# Shaping an antibody against a glycolipid-binding domain

The target is a glycolipid-binding domain-containing protein from Actinomycetes, possibly just one domain of it: MTSLFSWRGIDDPDRLDHAALSLAEDGLSGHGVSLTPLYASSWQLEVGAGWITRSLRVSVQGRGWGRTLDLTHDGGGGWSADASSWGETSLDPPGLQEPDSLRSAVDCDLGLCPVTNTMPIRRLGLLDQAVPDTALVMAWVEMPSLRVLRSDQVYATGPASTGTSVRYASSDGAFQSELTVDDDGIVVDYPQLARRIRVED

The starting binder is an antibody Fv: VH: EVQLQQSGPELVQPGASVKISCKTSGYLYSKESTHWVKQSHGKSLEWIGGIYIENDGTSYKQSFKDKATLTVDKSSSTAYMELNSLTSEDSAVYYCATSSFSYWGQGTLVTVSA VL: DILLTQSPAILSVSPGERVSFSCRASQSTGNNVHWFQQRINGSPRLLIEYDDELASGIPSRFSGSGSGTDFTLTINSVESEDIADYYCQQIGISSITFGSGTKLEIK

Here is the predicted structure of the unmutated complex.
């Protein structure tokens, strides 16, 4: 079954995200879009058994420019990217320059997108039990450049008595957030980024 | 390749302040942090704090909250640590490092002498 | 803060021997223990990240193992350039700590 989700940006109230997700017991697949005042993007995500990313495809269009990224993961830390661009921008080049930097990563993290937090949340069992603070490496996709970079992050069980709260931080702890998620681990409230909304008639 | 170049050694009087720079060649990312680490002579490494480039957010070890101030100048890709009210216990080598600790500066020796 | 205890303080071995460094955490950690080498007058050098992943450019004679509270760095066959101090580190939310270190000496 495919479910639809929508979010409004907190850091940018003019950013809207919409996603169609099909969840399995230990993975997900889906696609979505993001619209901002400066660009529009679309993406397709495949997450296999163990909540391990298999692929992320992204297309971005801005005024007079565009980019694509086809990011794939072999399941064991082997990442590869095929990227293209057209038009003139001041953005850094798209793609993955240092694949070996991601050898410890099993997750993609699509910048500004609340969907990709679900994989570490589900894989670590953060909704089911108290889990020690757990450090992860992410294949982070910068928006809108589609540059792929290493991001070292920490996930932890939330302070709430329920399993609906998850802590997320940069490795130094200088950026921290307490995410509210639904029972499937999909973000409801990410205070610095996005809040889930309902689309009304 | 990422390289971190720190400012040179400092000889300072007790009670003074010092500001150490850490220039990153190669790149600073919105998801990147700069860590700062102290090593007194003959002792282990001690994390001081970090600064997150995207929002200038800082995190400090409790013992350094009143000692160190971290800042960053994104236009020059340079992170700074200011140490105030120096005592002989602040004499150490101070390192900067990337968020993954994969790259470290060469260290800055601070000597506080009477 | 999580306290990391390294033992022994000094390891003395002959070239070619296998050596193991111990790091014990005061509470359970989640895939966030790293290992560093520091030669005299040098900066720390990342050897092992995330418990057991060999860092880029590090010789395969180095390996990491362990989970929970007990972690081990191993050098399969010690070489003279391995003379250094070795530190473990853990990374948690607002909690980054280093162990006390183990000095490796060659007989």
């Amino acid at each position: 079954m495919t479910s639809l989700f929508s979010w409004r940006g907190i850091d940018d109230p003019d950013r809207l995200d919409h996603a169609a997700l099909s969840l399995a017991e230990d993975g997900l697949s889906g696609h979505g879009v993001s619209l901002t005042p400066l660009y529009a993007s679309s993406w397709q995500l495949e997450v296999g058994a163990g909540w391990i990313t298999r692929s992320l495809r992204v297309s971005v269009q801005g005024r007079g420019w565009g980019r694509t990224l086809d990011l794939t993961h072999d399941g064991g830390g082997g990442w590869s990217a095929d990227a293209s661009s057209w038009g003139e921008t001041s953005l850094d080049p798209p793609g993955l320059q240092e694949p070996d930097s991601l050898r410890s990563a099993v997750d993609c993290d699509l910048g500004l997108c609340p969907v990709t937090n679900t994989m570490p949340i589900r894989r670590l069992g953060l909704l089911d039990q108290a889990v020690p603070d757990t450090a992860l490496v992410m294949a982070w996709v910068e928006m809108p450049s589609l540059r792929v970079l290493r991001s070292d992050q920490v996930y932890a069980t939330g302070p709430a008595s329920t399993g609906t709260s998850v802590r997320y931080a940069s490795s130094d702890g200088a950026f921290q957030s307490e995410l509210t998620v639904d029972d499937d681990g999909i973000v409801v409230d990410y205070p610095q980024l996005a809040r889930r909304i309902r689309v009304e008639d | 390749e990422v390289q971190l170049q720190q400012s040179g050694p400092e000889l300072v009087q007790p009670g003074a302040s010092v500001k150490i720079s850490c220039k990153t060649s190669g790149y600073l990312y919105s998801k990147e942090s700069t860590h700062w680490v102290k090593q007194s002579h003959g002792k282990s490494l001690e994390w001081i704090g970090g600064i997150y480039i995207e929002n200038d957010g800082t995190s400090y070890k409790q013992s350094f909250k009143d000692k160190a101030t971290l800042t960053v100048d994104k236009s020059s890709s340079t992170a700074y640590m200011e140490l105030n009210s120096l005592t002989s216990e602040d004499s150490a080598v101070y390192y900067c490092a990337t968020s993954s600790f994969s790259y470290w500066g060469q260290g800055t020796l601070v000597t506080v002498s009477a | 803060d999580i306290l990391l205890t390294q033992s022994p303080a000094i390891l003395s071995v002959s070239p070619g021997e296998r050596v193991s460094f111990s790091c014990r955490a005061s509470q359970s950690t989640g895939n966030n223990v790293h290992w560093f080498q520091q030669r005299i007058n040098g900066s720390p050098r990342l050897l092992i990240e995330y418990d057991d992943e060999l860092a880029s450019g590090i010789p395969s004679r180095f390996s990491g193992s362990g989970s929970g509270t007990d972690f081990t760095l191993t050098i399969n066959s010690v070489e003279s350039e391995d003379i250094a101090d070795y530190y473990c580190q853990q990374i948690g939310i607002s909690s980054i700590t280093f162990g006390s270190g183990t000095k490796l000496e060659i007989k």

The site centers on target strands carrying A135 to W140 and L149 to V154, plus the S171 to G173 loop and its flanks. Numbering is sequential along each chain, and antibody residues are marked VH or VL. All structures and binding effects here are computed, not measured.

## VL CDR3 and the CDR1 loops

The first variant changes G to L at VL position 92, where glycine only brushes target D133 and S171. This is predicted to diminish binding sharply. No reliable pose emerges, so we can only suspect that leucine lacks room or that the loop needs glycine's flexibility.

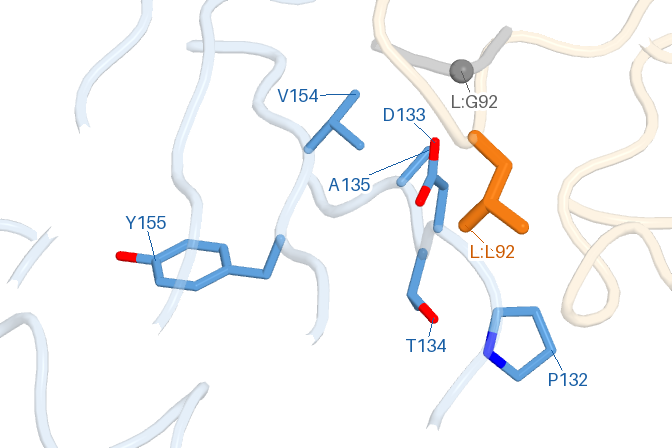
G (gray) to L (orange) at VL 92, overlaid on the earlier pose, with target residues including D133, A135 and V154 in blue. Only one of the repeated predictions is pictured each time, with dashes for its possible hydrogen bonds; a bond that most other predictions lack is treated as absent in the text.

Next come K to R at VH position 31 and T to A at VL position 29. The lysine rests on target W140 and hydrogen-bonds to Y168, while the threonine grazes target P132 and D133. Together they are predicted to boost binding greatly, and this becomes the baseline, the best design so far.

VH R31 lies against target W140, L149 and S151, hydrogen-bonds to S151 and pairs backbones with R150. Its flat guanidinium group plausibly suits this aromatic and polar patch. VL A29 has no lasting contact, and VL G30 loses its backbone bonds to the target. This variant alone cannot divide the credit.

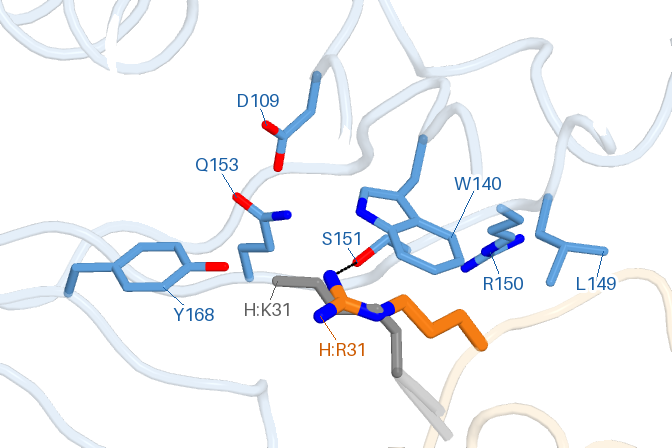
K to R at VH 31, with target W140, L149, R150, S151 and Y168.

## VH CDR2 beside the target's loop

At VH position 52, where tyrosine leans on target S170, the change is Y to L. It is predicted to boost binding and joins the baseline. Leucine settles against target F175, suggesting that a compact hydrophobic group fits well beside that ring.

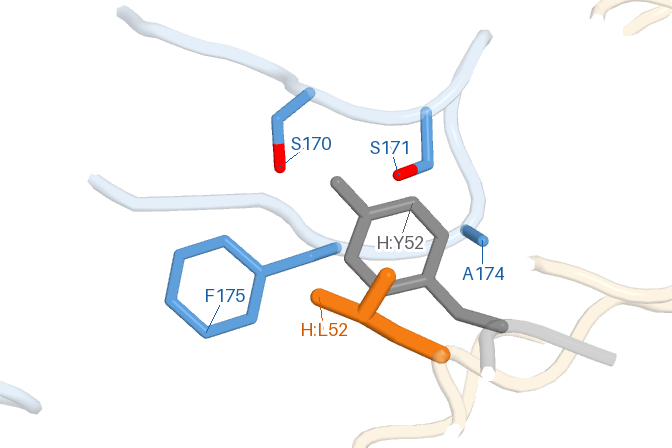
Y to L at VH 52, with target S170, S171, A174 and F175.

Nearby, G to Y at VH position 50 replaces a glycine that just reaches target A174. The swap is predicted to diminish binding severely, so glycine stays. Crowding is a reasonable guess, but there is no trustworthy pose to inspect.

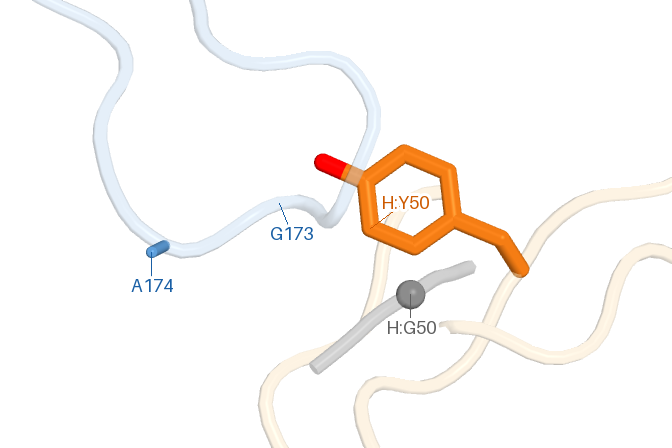
G to Y at VH 50, with target G173 and A174.

## Around target D152 and D172

Another variant combines S to T at VH position 100 with N to G at VL position 32. The serine hydrogen-bonds to target D152 and D172, and the asparagine touches target A135. Predicted binding is about the same, and neither change is kept. VH T100 meets target R150 and bonds to D172 through its backbone, while VL G32 loses steady contact. Gains and losses may cancel.

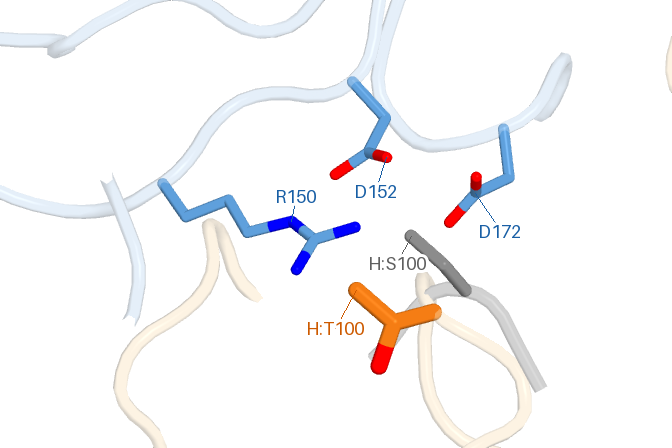
S to T at VH 100, with target R150, D152 and D172.

R to H at VH position 31 comes with Y to L at VL position 50. The arginine engages target W140, R150 and S151; the tyrosine covers target A135 and V137 and hydrogen-bonds to D152. The pair is predicted to diminish binding and is dropped. Histidine still touches W140 and S151, and leucine still touches A135, but the hydrogen bonds at both positions disappear. Either loss could matter.

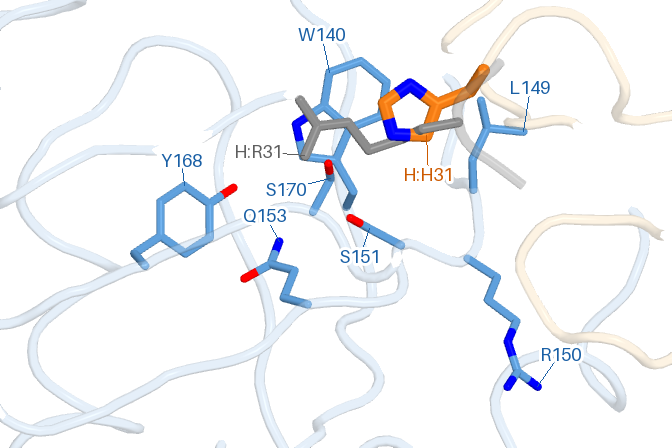
R to H at VH 31, with target W140, R150 and S151.

Then come G to Q at VH position 50, which skims target A174, and S to G at VH position 100, the partner of target D152 and D172. These are predicted to diminish binding, so the baseline holds. Glutamine reaches the target backbone at S171 and D172 with hydrogen bonds, while VH G100 keeps only a backbone bond to D172. The missing hydroxyl or the added bulk may outweigh the new bonds.

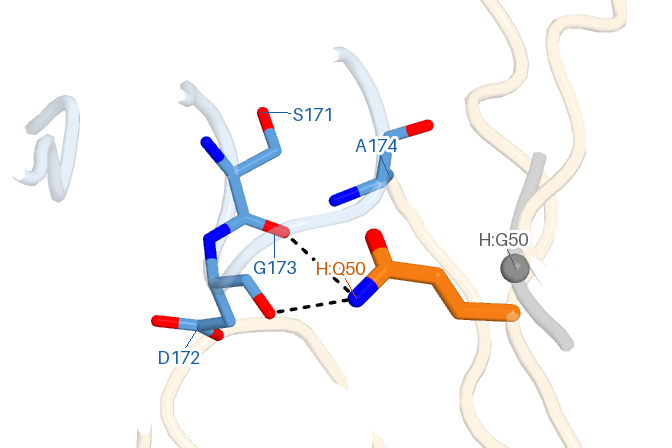
G to Q at VH 50, with target S171 through A174.

## VH CDR2 and CDR1

G to K at VH position 57 replaces another glycine in faint contact with target A174. This is predicted to leave binding essentially unchanged and is not carried forward. Lysine lies against target F175, a contact that apparently adds little.

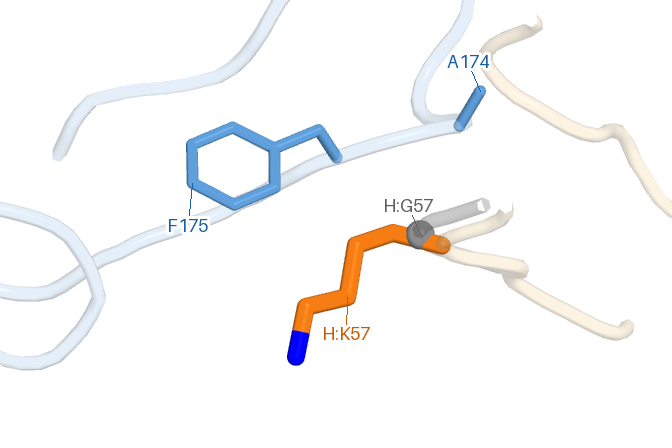
G to K at VH 57, with target A174 and F175.

With R to G at VH position 31, the outgoing arginine again contacts target W140, R150 and S151. The change is predicted to diminish binding greatly. Glycine holds no steady contact, even through its backbone, which suggests that the side chain helps seat the loop.

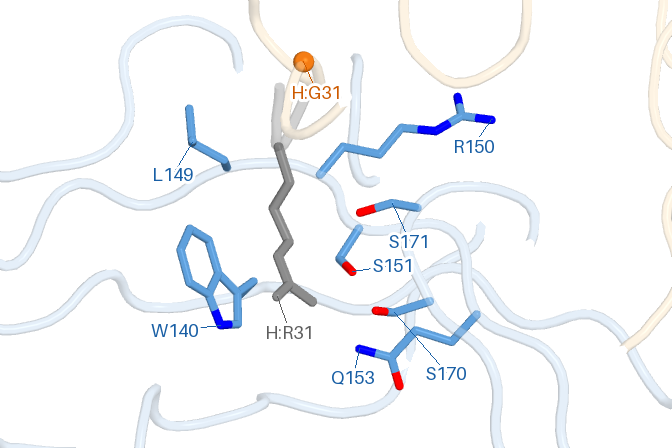
R to G at VH 31, with target W140, R150 and S151.

What about R to N at VH position 31, starting from those same contacts? It is also predicted to diminish binding steeply. Asparagine touches target W140 and forms hydrogen bonds with S171 and the R150 backbone, but VH Y29 loses its hold on target Q97, E98 and R150. The shorter side chain may make its bonds at its neighbor's expense.

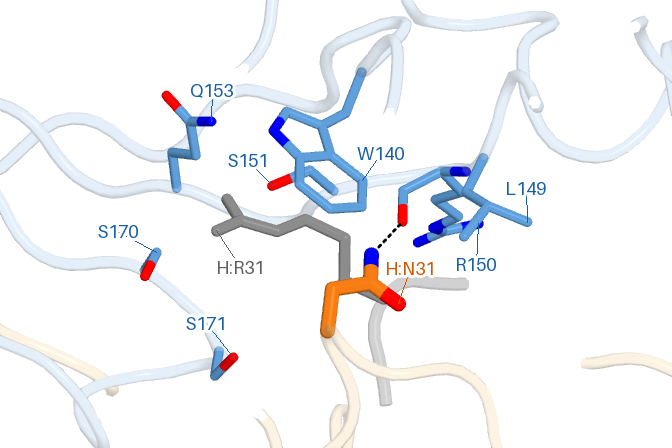
R to N at VH 31, with target W140, R150 and S171.

The next variant pairs Y to I at VH position 29 with S to Y at VL position 94. The tyrosine rests on target Q97 and E98 and pairs backbones with R150; the serine grazes target Q176. The combination is predicted to diminish binding and is set aside. VH I29 trades target Q97 for S101, and VL Y94 lies against target R167 and Q176. These contacts do not explain the decline.

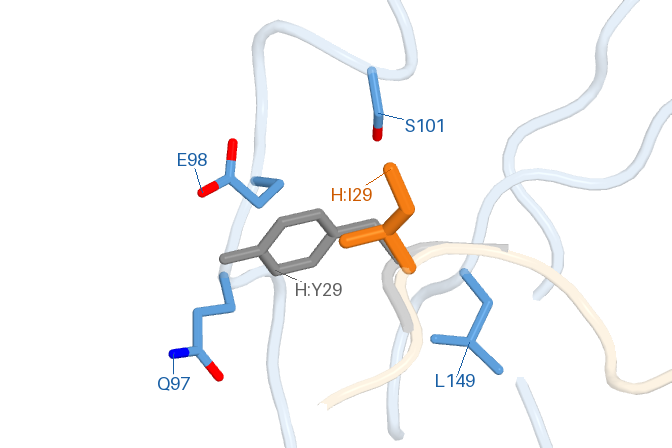
Y to I at VH 29, with target Q97, E98, S101 and L149.

R to K at VH position 31 keeps a positive charge beside target W140, R150 and S151. It is predicted to diminish binding, so arginine remains. Lysine preserves the packing and backbone pairing but lacks the hydrogen bond to S151, pointing to that bond as part of arginine's advantage.

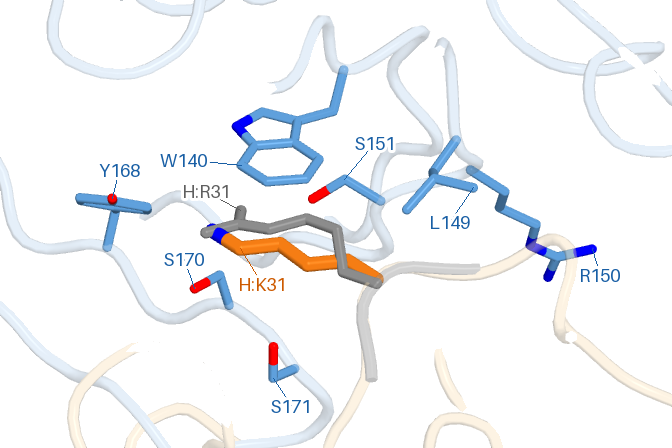
R to K at VH 31, with target W140, R150, S151 and Y168.

## Target A135 and the D172 loop

F to Y at VH position 101 accompanies N to E at VL position 32. The phenylalanine lightly contacts target D172, and the asparagine sits against target A135. This variant is predicted to diminish binding strongly and is discarded. VH Y101 bonds to the D172 backbone, but VH S100 loses its bond to target D152. VL E32 scarcely reaches A135, and VL N31 lets go of it. Either change could be disturbing its neighbor.

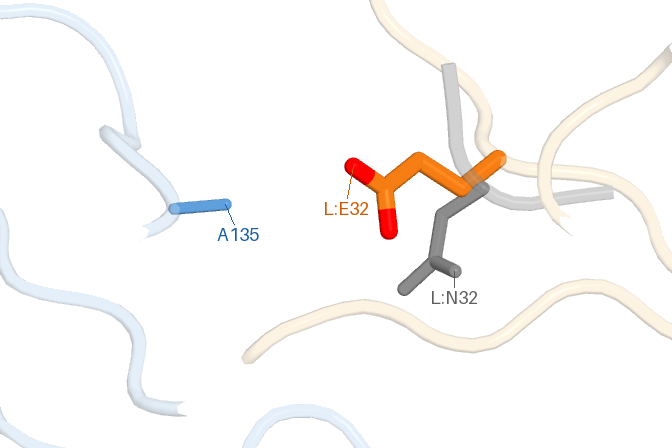
N to E at VL 32 beside target A135, with the earlier binder overlaid on the new pose.

L to W at VH position 52 replaces the leucine resting on target F175. Tryptophan is predicted to diminish binding by a wide margin. It touches target S170, A174 and F175, yet the pose shifts, breaking VH CDR1's hydrogen bonds to target R150 and S151. With leucine also beating tyrosine, bulk seems costly here.

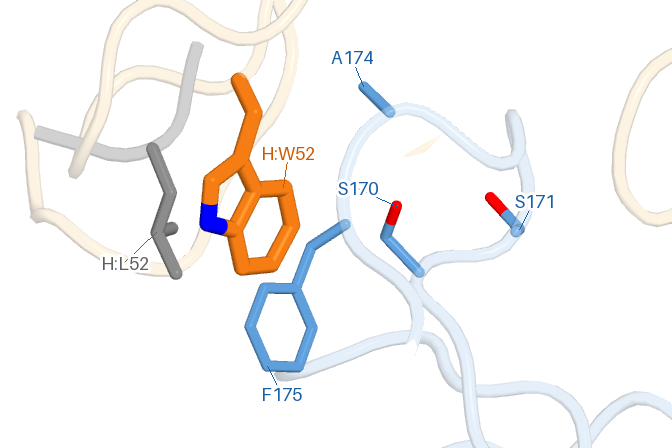
L to W at VH 52, with target S170, S171, A174 and F175.

## The whole interface

The best design carries K to R at VH 31, Y to L at VH 52 and T to A at VL 29, a set predicted to boost binding greatly over the start: VH: EVQLQQSGPELVQPGASVKISCKTSGYLYSRESTHWVKQSHGKSLEWIGGILIENDGTSYKQSFKDKATLTVDKSSSTAYMELNSLTSEDSAVYYCATSSFSYWGQGTLVTVSA VL: DILLTQSPAILSVSPGERVSFSCRASQSAGNNVHWFQQRINGSPRLLIEYDDELASGIPSRFSGSGSGTDFTLTINSVESEDIADYYCQQIGISSITFGSGTKLEIK

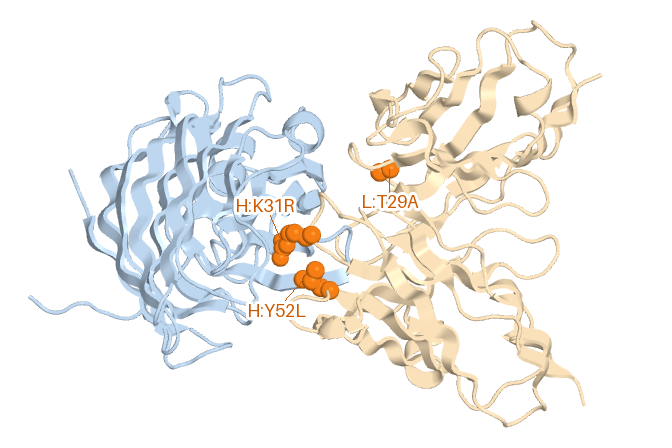
The final complex, with the target pale blue, the binder pale orange and side chains that differ from the start as orange spheres.

The predictions favor arginine at VH 31, reaching target W140 and S151, and a compact hydrophobic leucine at VH 52 against target F175. More tentatively, since they change only in pairs, they favor tyrosine at VH 29 and the hydroxyl-bearing VH S100 and VL Y50 beside target D152. They disfavor shorter side chains at VH 31, large rings at VH 52, and bulk in place of glycine at VH 50 or VL 92. Extra contacts appear to be a poor trade when they cost VH CDR1 its backbone pairing with target R150.